# Minibinder mutations against a Burkholderiales 2OG-Fe(II) oxygenase

The target was a 2OG-Fe(II) oxygenase from Burkholderiales.

Target sequence: MARVSQGAARSLRPDVRGDQIHWLEAGQSEACDRYLAIMEMLRIALNRGLCLGLEEYESHFAFYAPGASYLRHRDQFRHDDSRTVSVIVYLNADWLPEHGGALRLHPEGLAMRDISPVGSRIAVFLSADMLHEVLPATRDRLSLTGWFRRRA

Starting binder: EKFFEIDFFKKDGKYKVKIKNSEDKKFGDVFAKLLSSSSSSSSSSSEFELSASSESLFEFIEELKSLL

Modelled complex:
Amino acid sequence: MARVSQGAARSLRPDVRGDQIHWLEAGQSEACDRYLAIMEMLRIALNRGLCLGLEEYESHFAFYAPGASYLRHRDQFRHDDSRTVSVIVYLNADWLPEHGGALRLHPEGLAMRDISPVGSRIAVFLSADMLHEVLPATRDRLSLTGWFRRRA
Amino acid sequence: EKFFEIDFFKKDGKYKVKIKNSEDKKFGDVFAKLLSSSSSSSSSSSEFELSASSESLFEFIEELKSLL
Repeated sequence: MARVSQGAARSLRPDVRGDQIHWLEAGQSEACDRYLAIMEMLRIALNRGLCLGLEEYESHFAFYAPGASYLRHRDQFRHDDSRTVSVIVYLNADWLPEHGGALRLHPEGLAMRDISPVGSRIAVFLSADMLHEVLPATRDRLSLTGWFRRRA
Repeated sequence: EKFFEIDFFKKDGKYKVKIKNSEDKKFGDVFAKLLSSSSSSSSSSSEFELSASSESLFEFIEELKSLL
């Protein structure tokens, strides 16, 4: 947490994404290493169960100040489609509906869905297919967001 | 249809997980098998008892929440 603003890669386009981020790297702390080890077990399980060919996992904390948002996007980039499974771990205590801040999903051909960022909730989706946005909240909104990646 | 939610919670002194909105059974089943004890039945309930490794994840999440 101490390096959120220092290590953060705030978008050069704050009108598009308003979060501050801090990437997790092995060796930063014992807690970080515990998390990354758990996610490595999940990578192996996903490969066995779904034959996805996942080779790595990357993640960062994402912090949104009140009013900050993220416009509709997909997690894959036009020239880099290696992100395959998106995993968002929500860390907010005592979240209520009036706080806002939903992850709004726009699944192709279906009605949109809002997922509230309630602490101890994890949202999971395929990175190529899921158009989504983060709606503004009235309080600080924190998540641990990551991606399982295939070979680039 | 290829998304789902996972809620961690405590009930009756046990760590539990609920998987919601999983329309792709294969996708959800991989997470359920990883997160739950091997003796849990996924067909009779959406709530499962956490495996030991998944309790660590839940505890990690709870630790981070307390620092906010």

All structures and changes in binding were predicted computationally, not measured.

## F4I

With F4I, the binder was more likely to bind, by the model, and this candidate became the parent. On the binder's first strand, Ile4 kept the backbone hydrogen bond to target Val124 but lost Phe4's packing against it. The gain may reflect how well β-branched side chains suit a strand.

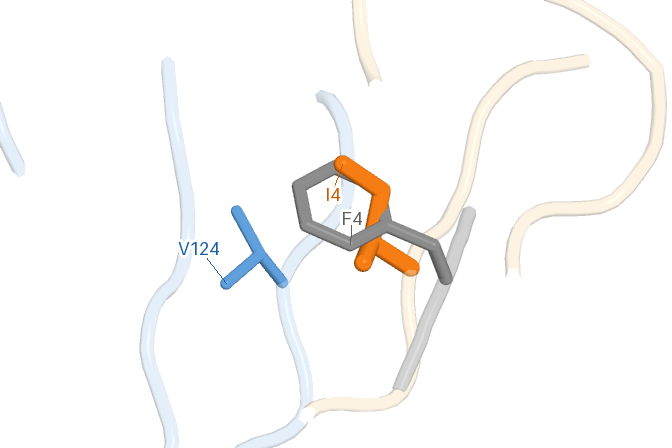
F4I beside target Val124, with the old side chain gray, the new one orange and target residues blue. Throughout, dashed lines are the polar contacts of just the one model drawn; the description keeps to bonds found in a majority of the models.

## D7R, E23W, F27E

Together, D7R, E23W and F27E were computed to be strongly unfavorable and were dropped. Binder Asp7's salt bridge with target Arg121 gave way to two neighboring positive charges. In the first helix, Glu27 lost Phe27's contacts with target Val124 and Leu126. Either change could have outweighed the new packing of loop residue Trp23 against target Phe125 and Leu126.

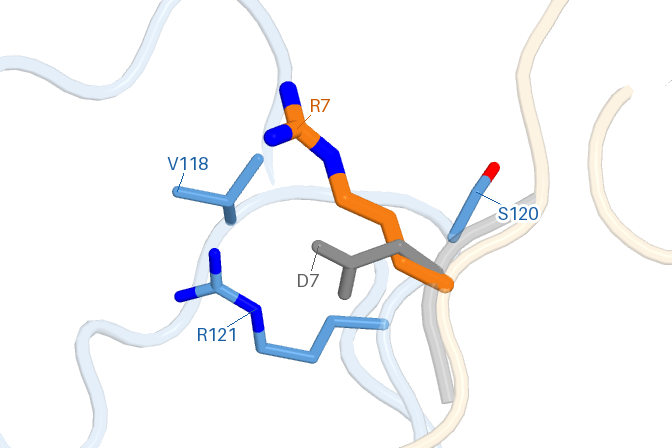
D7R near target Val118, Ser120 and Arg121.

## E5G, I6F, F60L, E63Y

With E5G, I6F, F60L and E63Y, the modelled interface deteriorated sharply, so the parent stayed. On the binder's strand, Gly5 lost contact with target Ile115, while Phe6 added target Val124. In its second helix, Leu60 retained Phe60's partners, but Tyr63 gave up the salt bridge to target Arg34. That loss and a flexible glycine within a strand were plausible causes.

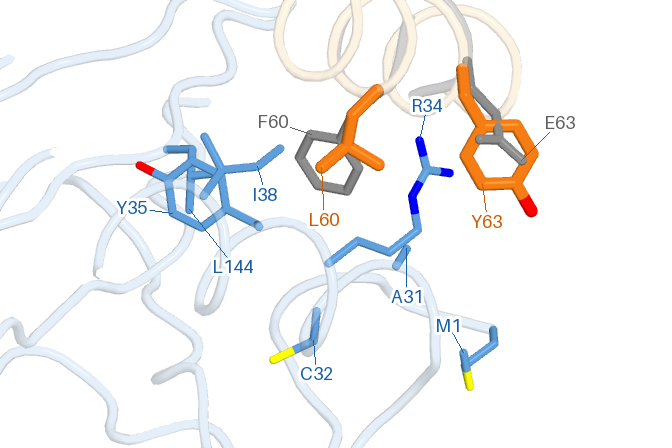
F60L and E63Y near target Ala31, Arg34 and Tyr35.

## E1N, F3Y, A52E, S53T

The combination of E1N, F3Y, A52E and S53T was predicted to be helpful and was carried forward. Binder Asn1 kept a hydrogen bond to the backbone of target Glu108 while removing a negative charge beside it. Tyr3 held the same partners as Phe3, Thr53 settled against target Met41, and Glu52 made no lasting contact. Reduced repulsion and added packing may both have contributed.

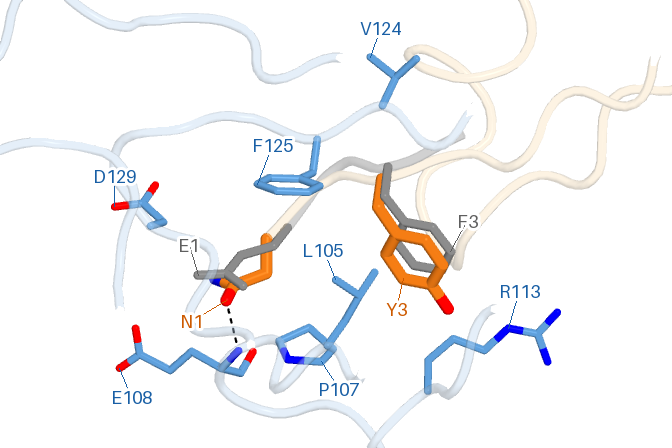
E1N and F3Y near target Leu105, Glu108, Arg113 and Phe125.

## E5Q

E5Q was predicted to be harmless but offered no gain, and the parent remained. Binder Gln5 gave up salt bridges to target Arg113 and Arg121, yet lay against Ile115 and Arg121. The negative charge therefore seemed dispensable here.

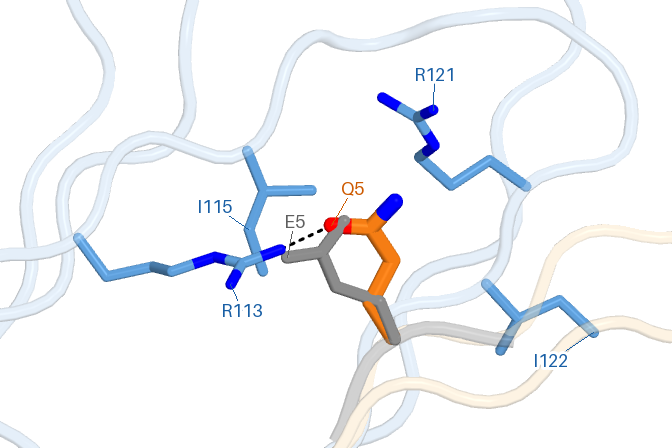
E5Q among target Arg113, Ile115 and Arg121.

## Y3T, E5Q, D7H, K20E

A candidate carrying Y3T, E5Q, D7H and K20E was less likely to bind, by the model, and was set aside. Binder Thr3 hydrogen-bonded to target Arg113 but lost the ring's packing across Leu105, Arg113, Phe125 and Met130. Gln5 and His7 also gave up the strand's salt bridges. These losses probably outweighed any benefit of removing binder Lys20's positive charge near target Arg113.

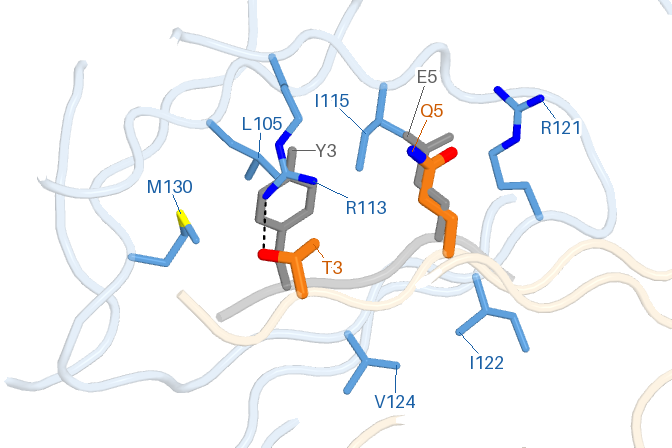
Y3T and E5Q near target Leu105, Arg113, Arg121 and Met130.

## E23V, F31Y, L57A, I61M

E23V, F31Y, L57A and I61M were jointly predicted to be very harmful and were discarded. The binder could not be placed reliably, leaving its new contacts unknown. In the parent, Glu23 touched target Leu110, Phe31 met target Leu46 and Val124, Leu57 met target Tyr35, Ile38 and Ile122, and Ile61 met target Val89 and Ser120. Disturbing several hydrophobic helix contacts at once may have been too much.

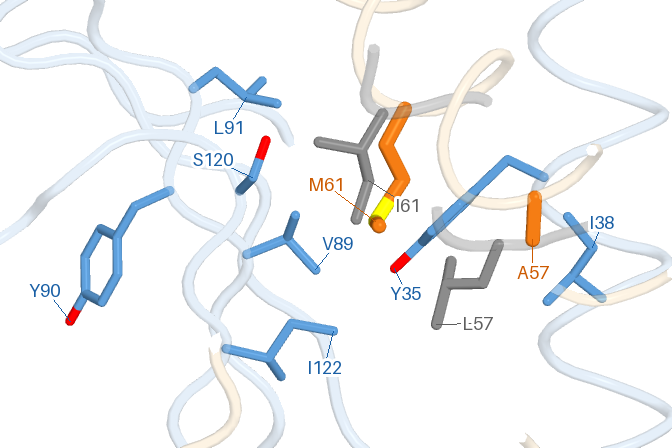
I61M and L57A with target Tyr35, Ile38, Val89 and Ser120.

## I61L

On its own, I61L was computed to be unfavorable, and Ile61 was retained. Leucine in the binder's second helix reached the same target residues, Val89 and Ser120, so local contacts did not explain the result. The site may prefer isoleucine's shape.

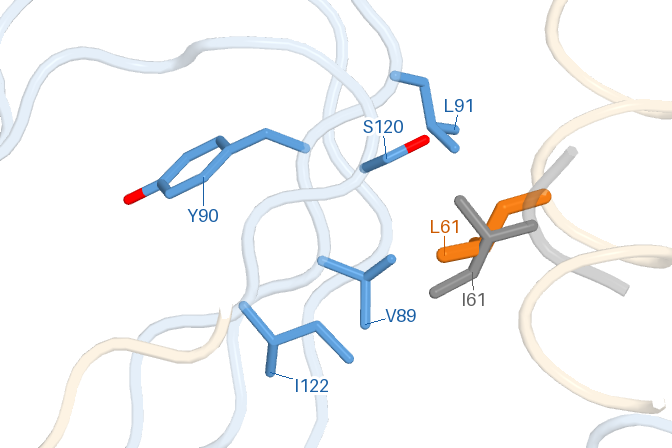
I61L beside target Val89 and Ser120.

## K2A, F27L, F58L

With K2A, F27L and F58L, the modelled interface improved, giving a new parent. Binder Ala2 preserved the packing and backbone hydrogen bond with target Leu126, while Leu58 largely withdrew from target Ser120. Leu27 exchanged Phe27's partners, target Leu50 and Leu126, for Val124. Nearby, binder Val30 gained target Ala45 and binder Leu34 gained target Met41. The first helix may have seated better, although binder Phe8 and Phe31 lost contacts and no mutation was tested alone.

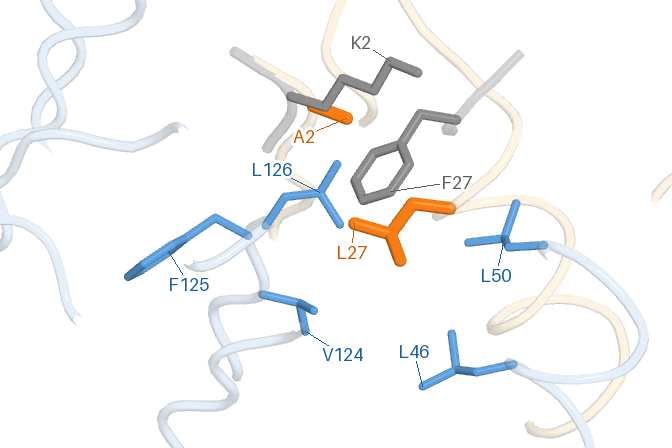
K2A and F27L near target Leu50, Val124 and Leu126.

## I4Y

I4Y left the binder far less likely to bind, by the model, and was rejected. Tyr4 kept the backbone hydrogen bond to target Val124 but lost the packing Ile4 made there in this parent. Binder residues 2, 3 and 6 also lost contacts, although a few formed elsewhere. Together with F4I, this suggested that an aromatic ring fits this strand position poorly.

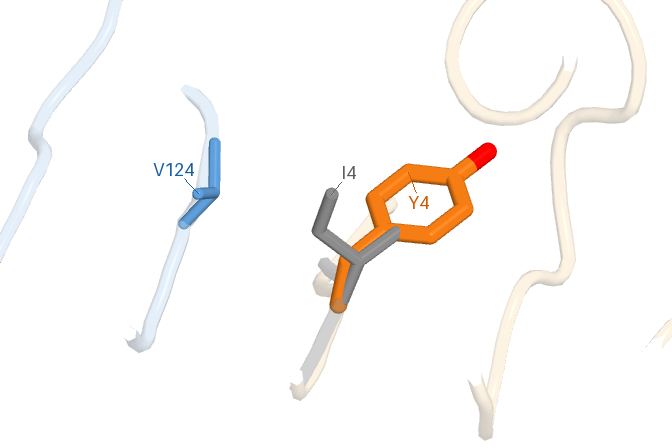
I4Y beside target Val124.

## E5Q, K26S, L35F

The set E5Q, K26S and L35F was computed to be neutral and was not adopted. Binder Gln5 again kept its packing without the salt bridges. In the first helix, Ser26 only grazed target Leu50, where Lys26 had rested, and neither Leu35 nor Phe35 consistently reached the target.

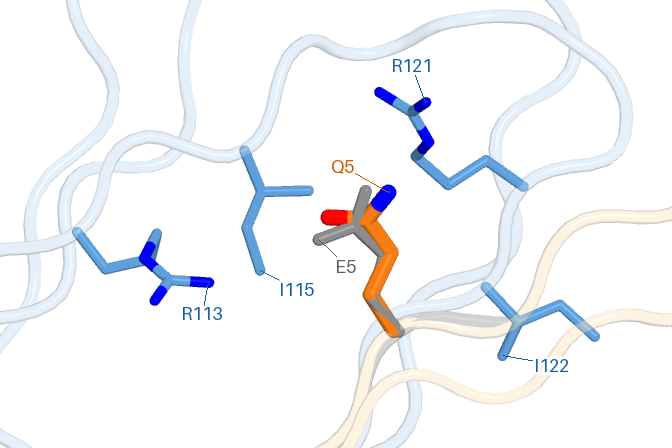
E5Q near target Arg113, Ile115 and Arg121.

## A2N, K26S, E62L, K65I

After A2N, K26S, E62L and K65I, the modelled interface was about as good as before, and the parent stood. Binder Asn2 kept Ala2's contacts with target Leu126, while Ser26 drew back from target Leu50. Leu62 and Ile65 lost the second helix's hydrogen bonds to target Ser120, and Ile65 added target Ala93. Those bonds were perhaps worth little, or were offset by the new packing.

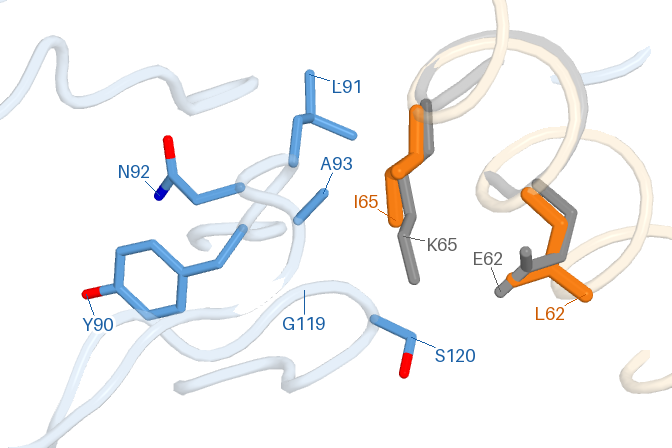
K65I and E62L near target Leu91, Ala93 and Ser120.

## E5Q, L64Q, K65T

Combining E5Q, L64Q and K65T was predicted to be harmless, without displacing the parent. Binder Gln5 traded its salt bridges for a hydrogen bond to target Arg113. Gln64 lost target Phe61 but kept Leu91. Thr65 hydrogen-bonded to the backbone of target Leu91, possibly making up for Lys65's bond to target Ser120.

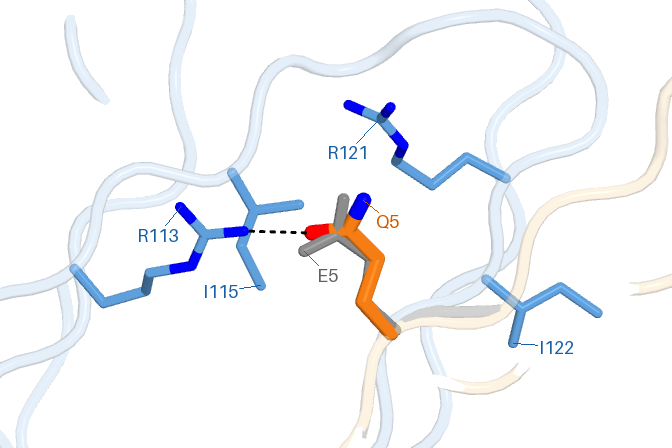
E5Q with target Arg113, Arg121 and Ile122.

## L64Q

With L64Q alone, the candidate was about as likely to bind as the parent, by the model, and was not kept. Near the end of the binder's second helix, Gln64 again held target Leu91 and released target Phe61, suggesting that the latter contact mattered little.

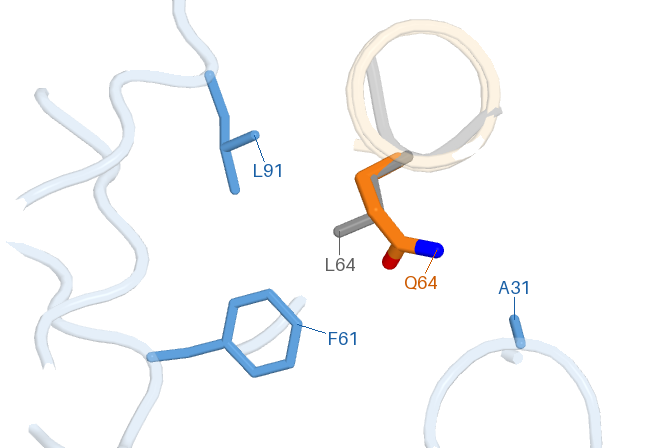
L64Q near target Ala31, Phe61 and Leu91.

## L64E

L64E was computed to be neutral, and Leu64 stayed. Like glutamine, binder Glu64 touched target Leu91 but not Phe61. The position apparently tolerated a charge, perhaps because the side chain's tip could reach solvent.

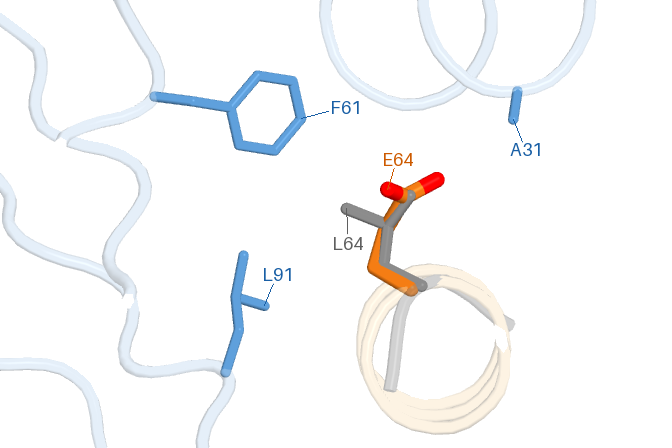
L64E near target Ala31, Phe61 and Leu91.

## K26S

K26S by itself was predicted to make little difference, leaving the parent in place. The short serine lost most of binder Lys26's contact with target Leu50, which therefore appeared peripheral.

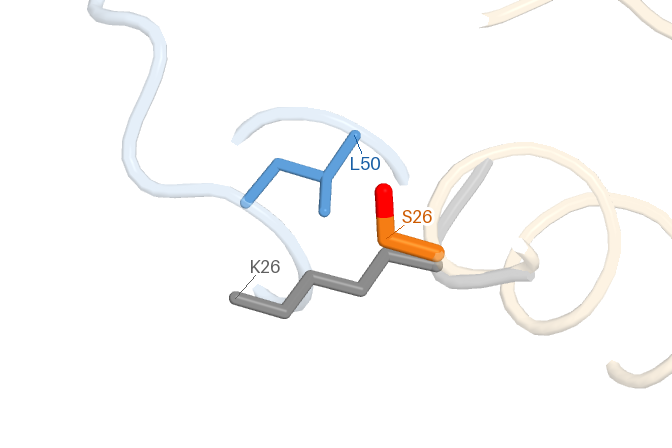
K26S beside target Leu50.

## The final design and what the predictions favored

The best design carried E1N, K2A, F3Y, F4I, F27L, A52E, S53T and F58L. Its interface was confidently predicted, and by the model it was far more likely to bind than the starting binder.

Final binder: NAYIEIDFFKKDGKYKVKIKNSEDKKLGDVFAKLLSSSSSSSSSSSEFELSETSESLLEFIEELKSLL

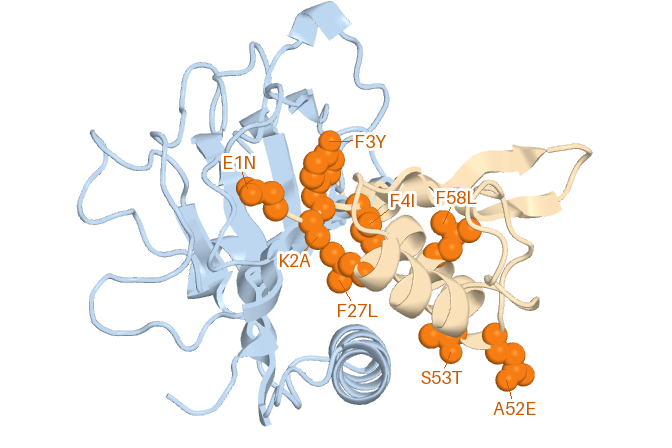
The final complex, with the target pale blue, the binder pale orange and mutated side chains as orange spheres.

The predictions favored a binder strand paired through the backbone at positions 2, 4 and 6 with target Leu126, Val124 and Ile122. The clearest side-chain preference was isoleucine over an aromatic ring at position 4. Combined mutations suggested, less firmly, a neutral residue at 1, an aromatic at 3 and an acid at 7 facing target Arg121.

On the helices, the favored design used hydrophobic side chains. Binder Leu27, Val30, Phe31 and Leu34 covered target Val124 and the stretch from Met41 to Leu50, while binder Leu57, Phe60 and Ile61 met target Tyr35, Ile38 and Val89. Binder positions 5 and 64 accepted glutamine, 64 also glutamate, and 26 serine.

The predictions argued directly against tyrosine at binder position 4 and leucine at 61. Threonine at 3, glycine at 5, arginine at 7, glutamate at 27 and alanine at 57 also looked worth avoiding, although each was tried only alongside other mutations.